# Fitting a nanobody to the Sin1 CRIM domain

The CRIM domain of Sin1, a subunit of target of rapamycin complex 2 in Schizosaccharomyces pombe, poses a mixed chemical problem. At this site an acidic loop runs beside exposed hydrophobic side chains, so a binder has to cover nonpolar surface next to carboxylates that are costly to strip of water. All structures and effects on binding described here come from computation, and none from experiment.

Target sequence: TSALRALLEHKENSSQNGPLAENFATFSGHAESNALRLNIYFPSSESPSKPLFVELRKNVLVSEAIGYILLQYVNQQLVPPIEDEAQNPNYWNLRIVEDDGELDEDFPALDRVGPLSKFGFDAFALVKATPAQIKENQ

Starting nanobody (VHH): EVQVVESGGGLVQPGGSLRLSCAASGFTVSSDSIGYGWYRQAPGNQHERVAIIASSGSTRYPDSVKGRFTISRDNAKNTGYLQMNSLKSEDTAVYYCAAMDTDPSLKLYWGQGTQVTVSS

A model of the two together, with the target as the first chain:
Amino acid sequence: TSALRALLEHKENSSQNGPLAENFATFSGHAESNALRLNIYFPSSESPSKPLFVELRKNVLVSEAIGYILLQYVNQQLVPPIEDEAQNPNYWNLRIVEDDGELDEDFPALDRVGPLSKFGFDAFALVKATPAQIKENQ
Amino acid sequence: EVQVVESGGGLVQPGGSLRLSCAASGFTVSSDSIGYGWYRQAPGNQHERVAIIASSGSTRYPDSVKGRFTISRDNAKNTGYLQMNSLKSEDTAVYYCAAMDTDPSLKLYWGQGTQVTVSS
Repeated sequence: TSALRALLEHKENSSQNGPLAENFATFSGHAESNALRLNIYFPSSESPSKPLFVELRKNVLVSEAIGYILLQYVNQQLVPPIEDEAQNPNYWNLRIVEDDGELDEDFPALDRVGPLSKFGFDAFALVKATPAQIKENQ
Repeated sequence: EVQVVESGGGLVQPGGSLRLSCAASGFTVSSDSIGYGWYRQAPGNQHERVAIIASSGSTRYPDSVKGRFTISRDNAKNTGYLQMNSLKSEDTAVYYCAAMDTDPSLKLYWGQGTQVTVSS
């Protein structure tokens, strides 16, 4: 059981070739001329007004984009570090932002099963899901 | 299937007015739950939000159109409107309507766009 627990902890703690990268790196738009080019704000970070620039494949679903954005947060070593349990797209949602990056209070989180491109915006915020939302996101 | 169709665009002189309509159909939710947004895109520019009416009825405008544009809706007709007054050449763009289902999460449905040209 110790050896199994150590293996599971190592797998969960490996950020470079860990589960986020294995599942979500494929959604990079880096080599695509028609990529979605987005600024992502992180209200729970220590720099909530400074976005991270990301490039995503045009056809990504909102849920897939969340995973890729988490990967970028981890790879860029933004602070505070996201705990391993929360390195799971189901713990997060995307929301519309105002021109200054503040959350748009009139709108709920984006529908996760829809294509991100359908929303037509070039900026969003990655926000923590509530416990009820985490259950719904599963 | 949800459909959104804009109408009301056209050619108008500076200082003039236009009223755009956004007919939404195919929603399964109450018409009171539907919000509307108007966005515009001029050649060479990115989309600009010009008006929002949330499902609550709350409205928002950027400074560039505030006081000149008014968004409204008629829930009985599932239709959103944009009244555009005191039009300027800078308002020339394709105007797009988004109908918004917010229950429980945000879904957007875009129309095809309608051209507005303000020219002397």

Residues are numbered sequentially along each chain, without an antibody numbering scheme. At the start, binder Arg49 and Arg60 form salt bridges with the acidic loop. In CDR3, binder Leu106 lies against target Ile96, Phe107, Pro108, Leu110 and Phe119, and its backbone hydrogen-bonds to that of target Ala109 and Asp111.

Each design is compared with the parent sequence, the best so far, and its mutations are carried forward only if they bring a predicted improvement.

## Arg60 to Tyr, Asp103 to Ser, Leu108 to Gln

This triple variant is predicted to bind the target far less tightly than the parent sequence. In the parent, CDR2 Arg60 pairs with target Glu98, Asp104 and Asp106, CDR3 Leu108 covers target Phe119 and Phe121, and binder Asp103 has no steady contact. The variant has no reliable modelled placement, and the loss cannot be assigned to one mutation.

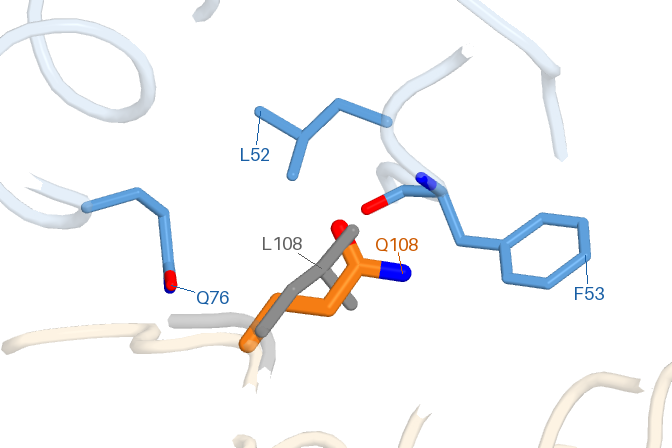
Binder Leu108 to Gln near target Leu52, Phe53 and Gln76, with the old binder laid onto the new pose, the old side chain gray, the new one orange and target residues blue. Dashes in these pictures mark polar contacts in a single prediction; the text follows the consensus of the predictions, so the two can differ.

## Ser33 to Ile, Ala54 to Lys, Pro104 to Gly

With these mutations, binding is expected to be tighter, and the design becomes the parent sequence. In CDR2, Ala54 rests against target Asp106, whereas Lys54 forms salt bridges with target Glu98, Asp104 and Asp106 and also reaches Phe107. Binder position 33, in CDR1, still has no steady contact, and position 104 still only grazes target Pro108.

The binder shifts, bringing its Ile34 onto target Phe107 and its Tyr39 to target Phe119 and Gly120, while its Arg49 leaves target Asp104. The added charge plausibly helps, but this design alone cannot separate the mutations.

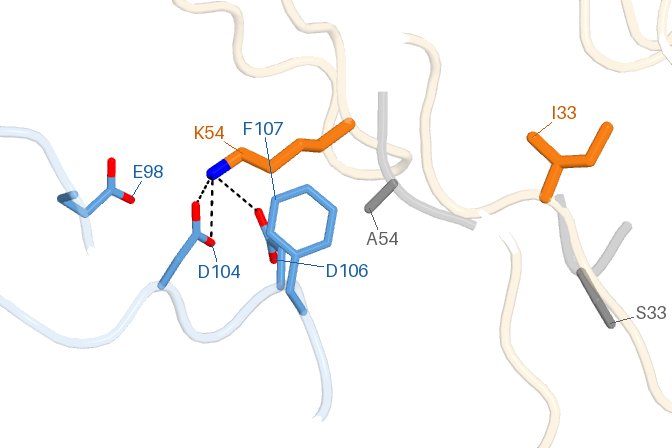
Binder Ala54 to Lys and Ser33 to Ile, with target Glu98, Asp104, Asp106 and Phe107.

## Lys54 to Ala

Set against the parent sequence, the Lys54 to Ala variant has weaker predicted binding. Alanine still touches target Asp106 and Phe107 but cannot form salt bridges. This reversion isolates the lysine and suggests that its charge and reach contribute to the preceding gain.

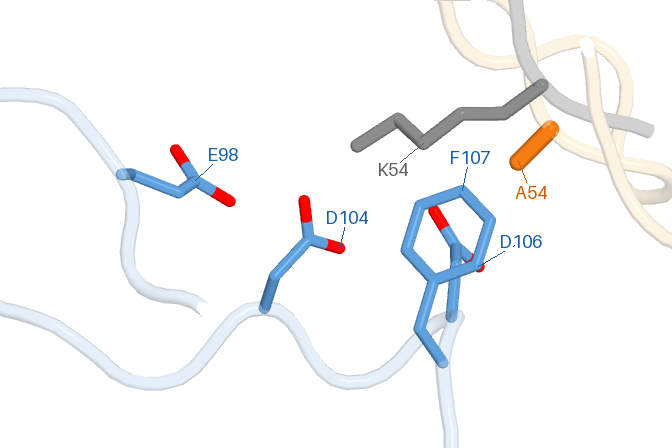
Binder Lys54 to Ala, with target Glu98, Asp104, Asp106 and Phe107.

## Ser58 to Lys, Arg60 to Lys, Leu108 to Gln

The binder bearing these mutations is predicted to stick less well than the parent sequence. Binder Arg60 bridges target Asp99 and Asp104 and hydrogen-bonds to the Val97 backbone; lysine bridges Glu98 and Asp99 and lacks that backbone bond. Binder position 58 still skims target Asp106, and position 108 stays on target Phe119. Contacts change most at position 60, though that does not establish the cause.

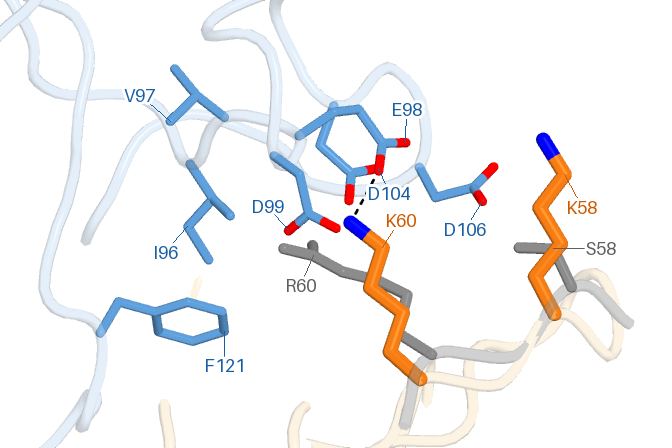
Binder Arg60 to Lys and Ser58 to Lys, with target Val97, Glu98, Asp99, Asp104 and Asp106.

## Ile52 to Val, Ser56 to Tyr, Lys107 to Arg

This combination is a large predicted regression from the parent sequence. In the parent, binder Ile52 meets target Phe121, binder Ser56 hydrogen-bonds to target Asp106, and binder Lys107 lies against target Asp111. A bulky tyrosine may not fit where serine does, but without a dependable pose the cause remains open.

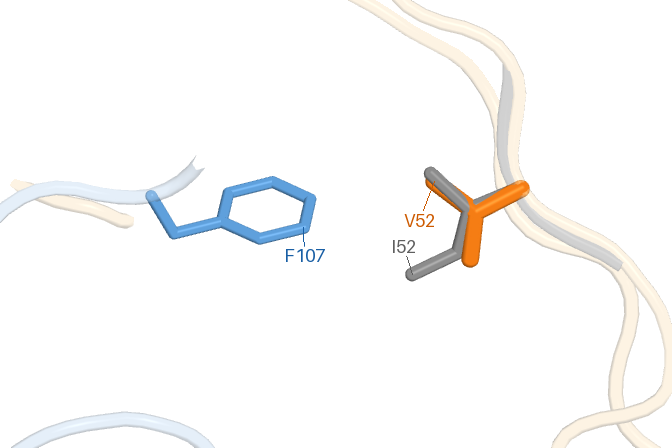
Binder Ile52 to Val near target Phe107, with the old binder laid onto the new pose.

## Thr102 to Ser

The Thr102 to Ser variant is predicted to bind more tightly than the parent sequence and replaces it. This CDR3 residue loses a methyl group and keeps its hydroxyl. It only brushes target Pro108 in either form, so the contacts do not explain the gain.

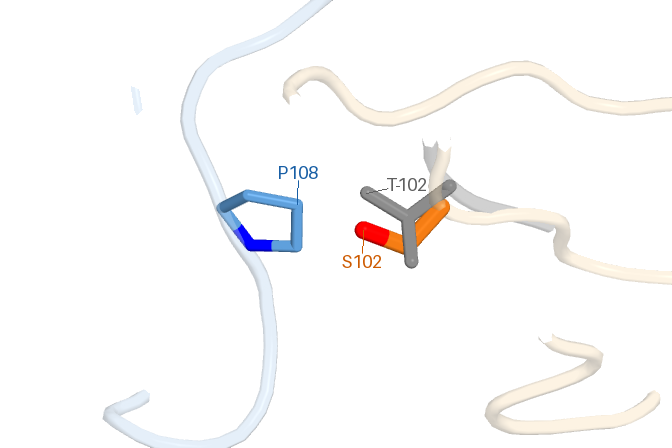
Binder Thr102 to Ser beside target Pro108.

## Lys54 to Arg, Arg60 to Met, Ser105 to Phe

With these mutations, the binder is expected to hold more loosely than the parent sequence. Binder Arg54 keeps salt bridges to target Asp104 and Asp106 but misses Glu98, and neutral Met60 gives up the polar bonds of Arg60. In CDR3, Phe105 extends contact from target Asp111 to Ala109 and Leu110. The added packing apparently fails to offset the lost charge pairing.

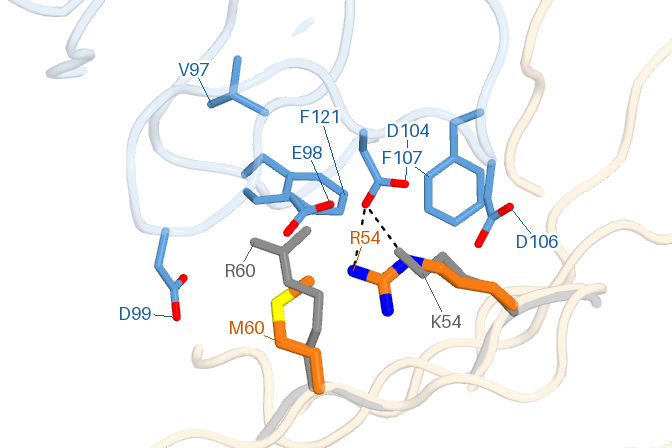
Binder Lys54 to Arg and Arg60 to Met, with target Glu98, Asp99, Asp104 and Asp106.

## Arg60 to Lys, Ser105 to Thr, Leu108 to Gln

Compared with the parent sequence, this variant has weaker computed binding. Binder Arg60 engages target Glu98, Asp99, Asp104 and the Val97 backbone, while lysine retains only Glu98. Binder Thr105 stays against target Asp111, and binder Gln108 adds a hydrogen bond to the backbone of target Phe119. The reduced hold on the acidic loop is a plausible cause.

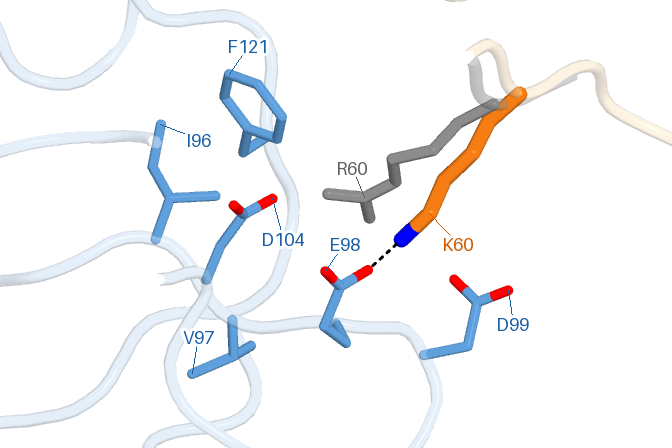
Binder Arg60 to Lys, with target Val97, Glu98, Asp99 and Asp104.

## Arg60 to Lys

The binder bearing Arg60 to Lys alone is predicted to stick far worse than the parent sequence. Lysine pairs with target Glu98 but loses Val97, Asp99 and Asp104, and framework contacts rearrange around target Gly120. The charge is unchanged, so in this parent the advantage probably lies in arginine's broad guanidinium group, which can bond in several directions.

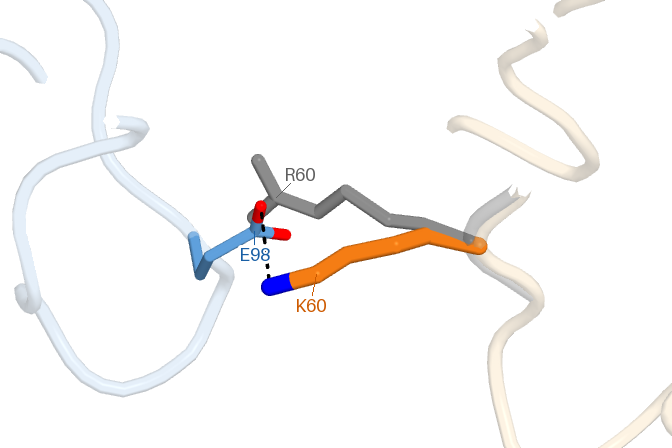
Binder Arg60 to Lys beside target Glu98, with the old binder laid onto the new pose.

## Lys54 to Ala, with Ser102 present

Lys54 to Ala is probably a regression from this parent sequence in the predictions. The position again loses its salt bridges to target Glu98, Asp104 and Asp106, while binder Arg49 takes over target Asp99 from binder Arg60. The direction agrees with the earlier reversion, with less certainty.

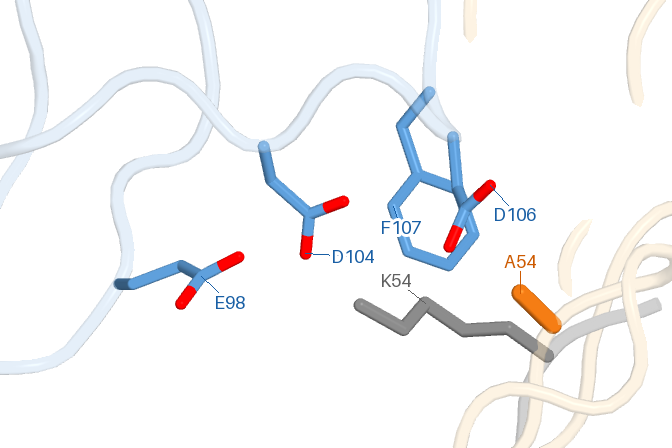
Binder Lys54 to Ala, with target Glu98, Asp104, Asp106 and Phe107.

## Arg60 to Met, Lys107 to Asn, Leu108 to Tyr

This variant is predicted to bind far less tightly than the parent sequence. Binder Met60 merely skims the acids that arginine pairs with. Binder Asn107 gains hydrogen bonds to target Asp111 and Lys118, and binder Tyr108 remains on target Phe119. Removing positive charges beside an acidic surface is a likely cost, although no mutation is isolated.

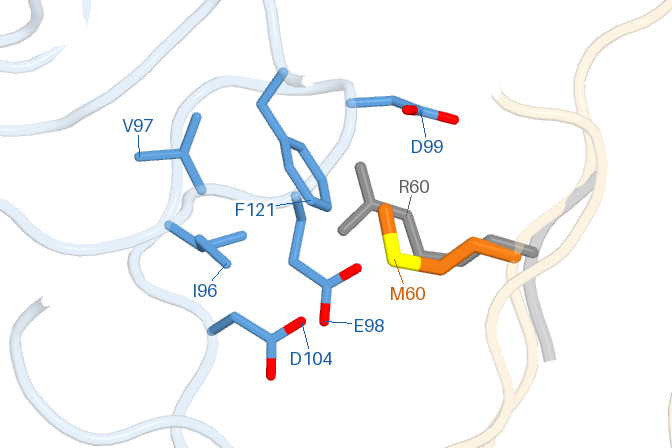
Binder Arg60 to Met, with target Val97, Glu98, Asp99, Asp104 and Phe121.

## Lys54 to Ala, Ser56 to Thr, Leu108 to Gln

With these mutations, binding is expected to be much looser than in the parent sequence. The salt bridges of binder Lys54 disappear, and Thr56 lacks serine's hydrogen bond to target Asp106. Binder Gln108 still meets target Phe119. Depriving target Asp106 of polar partners may account for part of the loss.

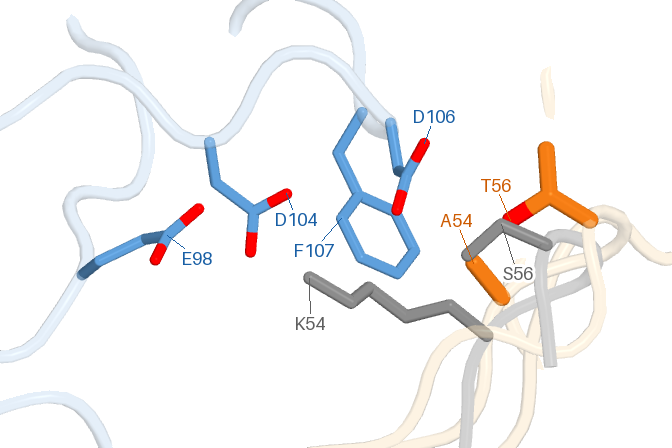
Binder Lys54 to Ala and Ser56 to Thr, with target Glu98, Asp104, Asp106 and Phe107.

## Leu106 to Phe

Against the parent sequence, the Leu106 to Phe variant has weaker modelled binding. Phenylalanine keeps leucine's hydrophobic neighbours and backbone bonds. Elsewhere, binder Arg60 loses its bond to target Val97, and binder Trp110 loses its packing against target Lys118. The larger ring may nudge the binder out of its preferred seat.

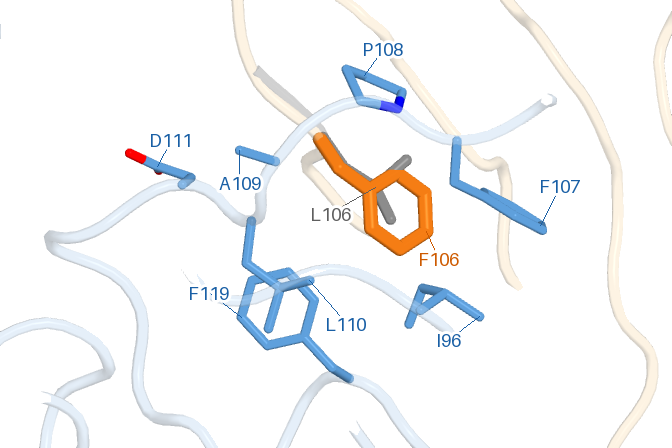
Binder Leu106 to Phe among target Ile96, Phe107, Pro108, Leu110 and Phe119.

## Met100 to Gly

The binder bearing Met100 to Gly is predicted to stick far worse than the parent sequence. Methionine lies against target Phe107, and with glycine no trustworthy pose emerges. Removing the side chain may both uncover that ring and loosen CDR3.

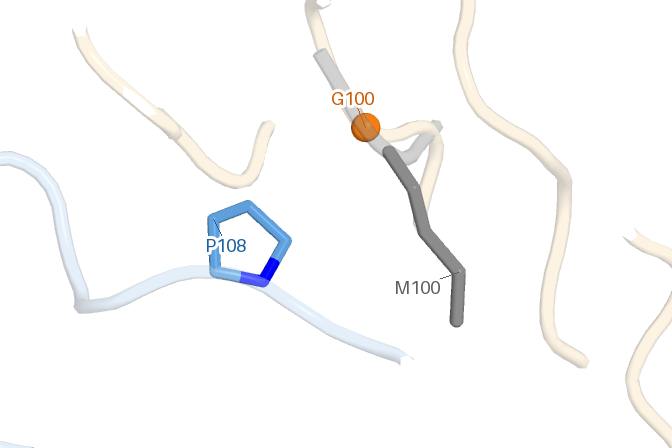
Binder Met100 to Gly near target Pro108, with the old binder laid onto the new pose.

## Ser58 to Gly

Ser58 to Gly brings essentially no predicted change from the parent sequence. This CDR2 serine only grazes target Asp106, and glycine makes no steady contact, which suggests that the hydroxyl contributes little.

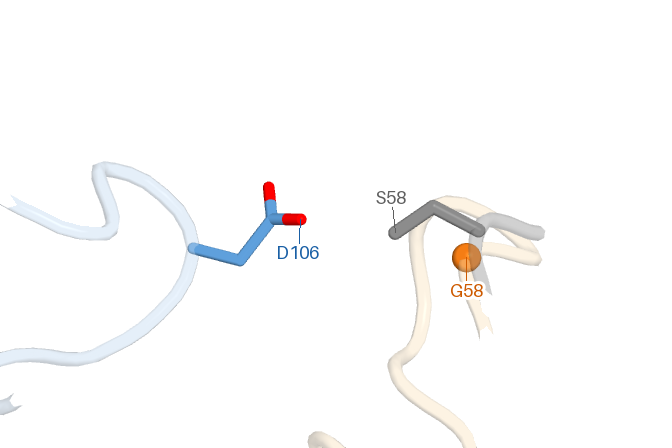
Binder Ser58 to Gly near target Asp106.

## Ile34 to Leu

The Ile34 to Leu variant is predicted to bind about as tightly as the parent sequence. This CDR1 residue keeps target Phe107 and adds Pro108, but polar bonds are lost elsewhere, including that from binder Ser56 to target Asp106. The changes may cancel, and isoleucine stays.

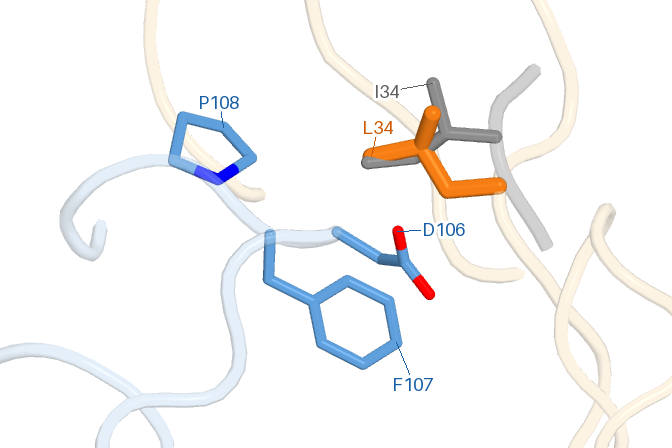
Binder Ile34 to Leu, with target Asp106, Phe107 and Pro108.

## Ser58 to Lys

With Ser58 to Lys, binding is expected to be tighter, and the design becomes the parent sequence. Like serine, lysine hardly touches target Asp106. Binder Tyr39 moves its hydrogen bond from the backbone of target Phe119 to that of Gly120. Direct contacts do not explain the gain, though longer-range attraction to the acidic loop could.

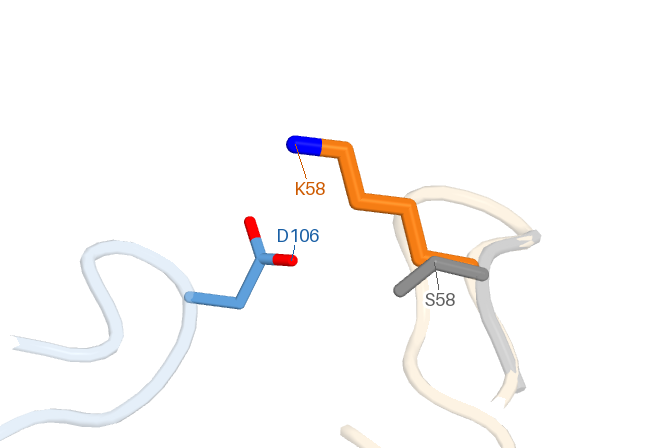
Binder Ser58 to Lys near target Asp106.

## Arg60 to Lys, with Lys58 present

Set side by side, the Arg60 to Lys variant and the parent sequence are predicted to bind about equally, so arginine stays. Lysine again keeps target Glu98 and loses Val97, Asp99 and Asp104, yet the earlier large penalty is absent. Binder Lys58 is the only sequence difference between the two settings, and its charge may make arginine's bonds less necessary.

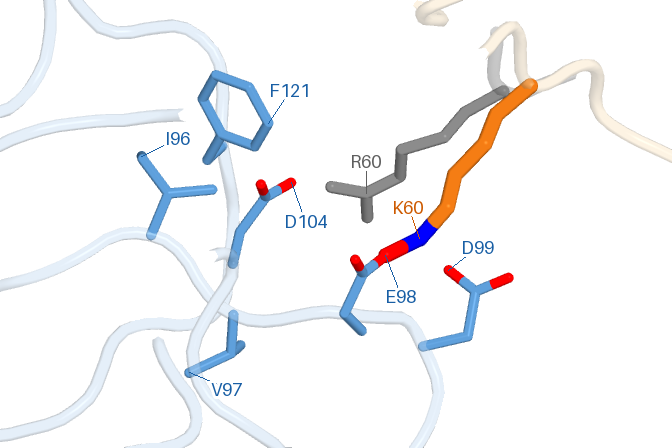
Binder Arg60 to Lys, with target Val97, Glu98, Asp99 and Asp104.

## Arg60 to Tyr, Met100 to Leu, Lys107 to Arg

This combination is a large computed regression from the parent sequence. Binder Tyr60 makes only glancing contact with target Glu98 and Asp104, and binder Leu100 keeps target Phe107 but loses Phe121. Binder Arg107 gains a salt bridge to target Asp111, apparently too little to compensate.

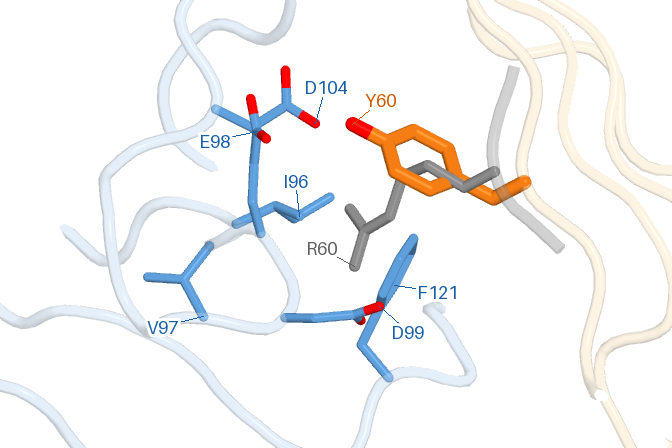
Binder Arg60 to Tyr, with target Val97, Glu98, Asp99 and Asp104.

## The mutations carried forward

The best design overall carries Ser33 to Ile, Ala54 to Lys, Ser58 to Lys, Thr102 to Ser and Pro104 to Gly. It is predicted to bind far better than the starting nanobody, with a confidently modelled interface.

Final sequence: EVQVVESGGGLVQPGGSLRLSCAASGFTVSSDIIGYGWYRQAPGNQHERVAIIKSSGKTRYPDSVKGRFTISRDNAKNTGYLQMNSLKSEDTAVYYCAAMDSDGSLKLYWGQGTQVTVSS

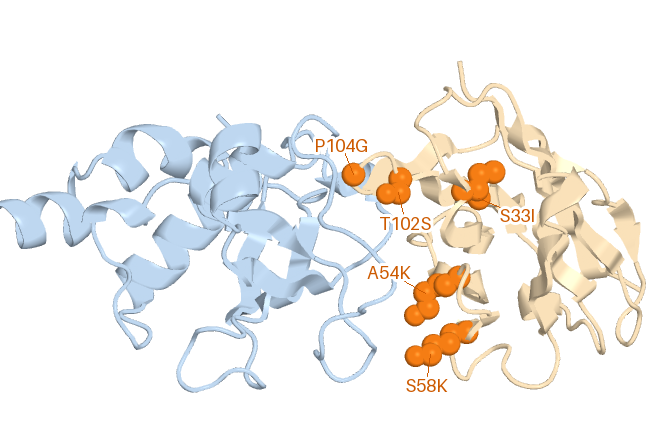
The whole final complex, with the target pale blue, the binder pale orange and side chains that differ from the start as orange spheres.

## What this target wants from a binder

The predictions favor a positively charged CDR2 facing target Glu98, Asp99, Asp104 and Asp106. Binder Lys54 and Arg60 supply the salt bridges, Ser56 adds a hydrogen bond, and Lys58 helps from the edge. Lysine at binder position 60 matches arginine only with Lys58 present, and every design with a neutral residue there fares worse, although each also carries other mutations.

On the hydrophobic surface, the predictions favor binder Met100 against target Phe107 and Phe121, and leucine over phenylalanine at binder position 106, whose backbone pairs with the target's. Binder Ile34, Ile52 and Leu108 extend the nonpolar cover, while framework Tyr39, Arg49 and Trp110 bond to the target backbone at Gly120 and Lys118. Serine is preferred to threonine at binder position 102, for reasons the contacts do not reveal.

The binder changes to avoid are removing the charge at 54 or 60, stripping the side chain at 100 and placing phenylalanine at 106. Gln108 appears only in designs predicted to be weaker, but is never tested alone. Such mixed results deserve caution, since Lys58 first appears in a losing combination and later improves predicted binding by itself.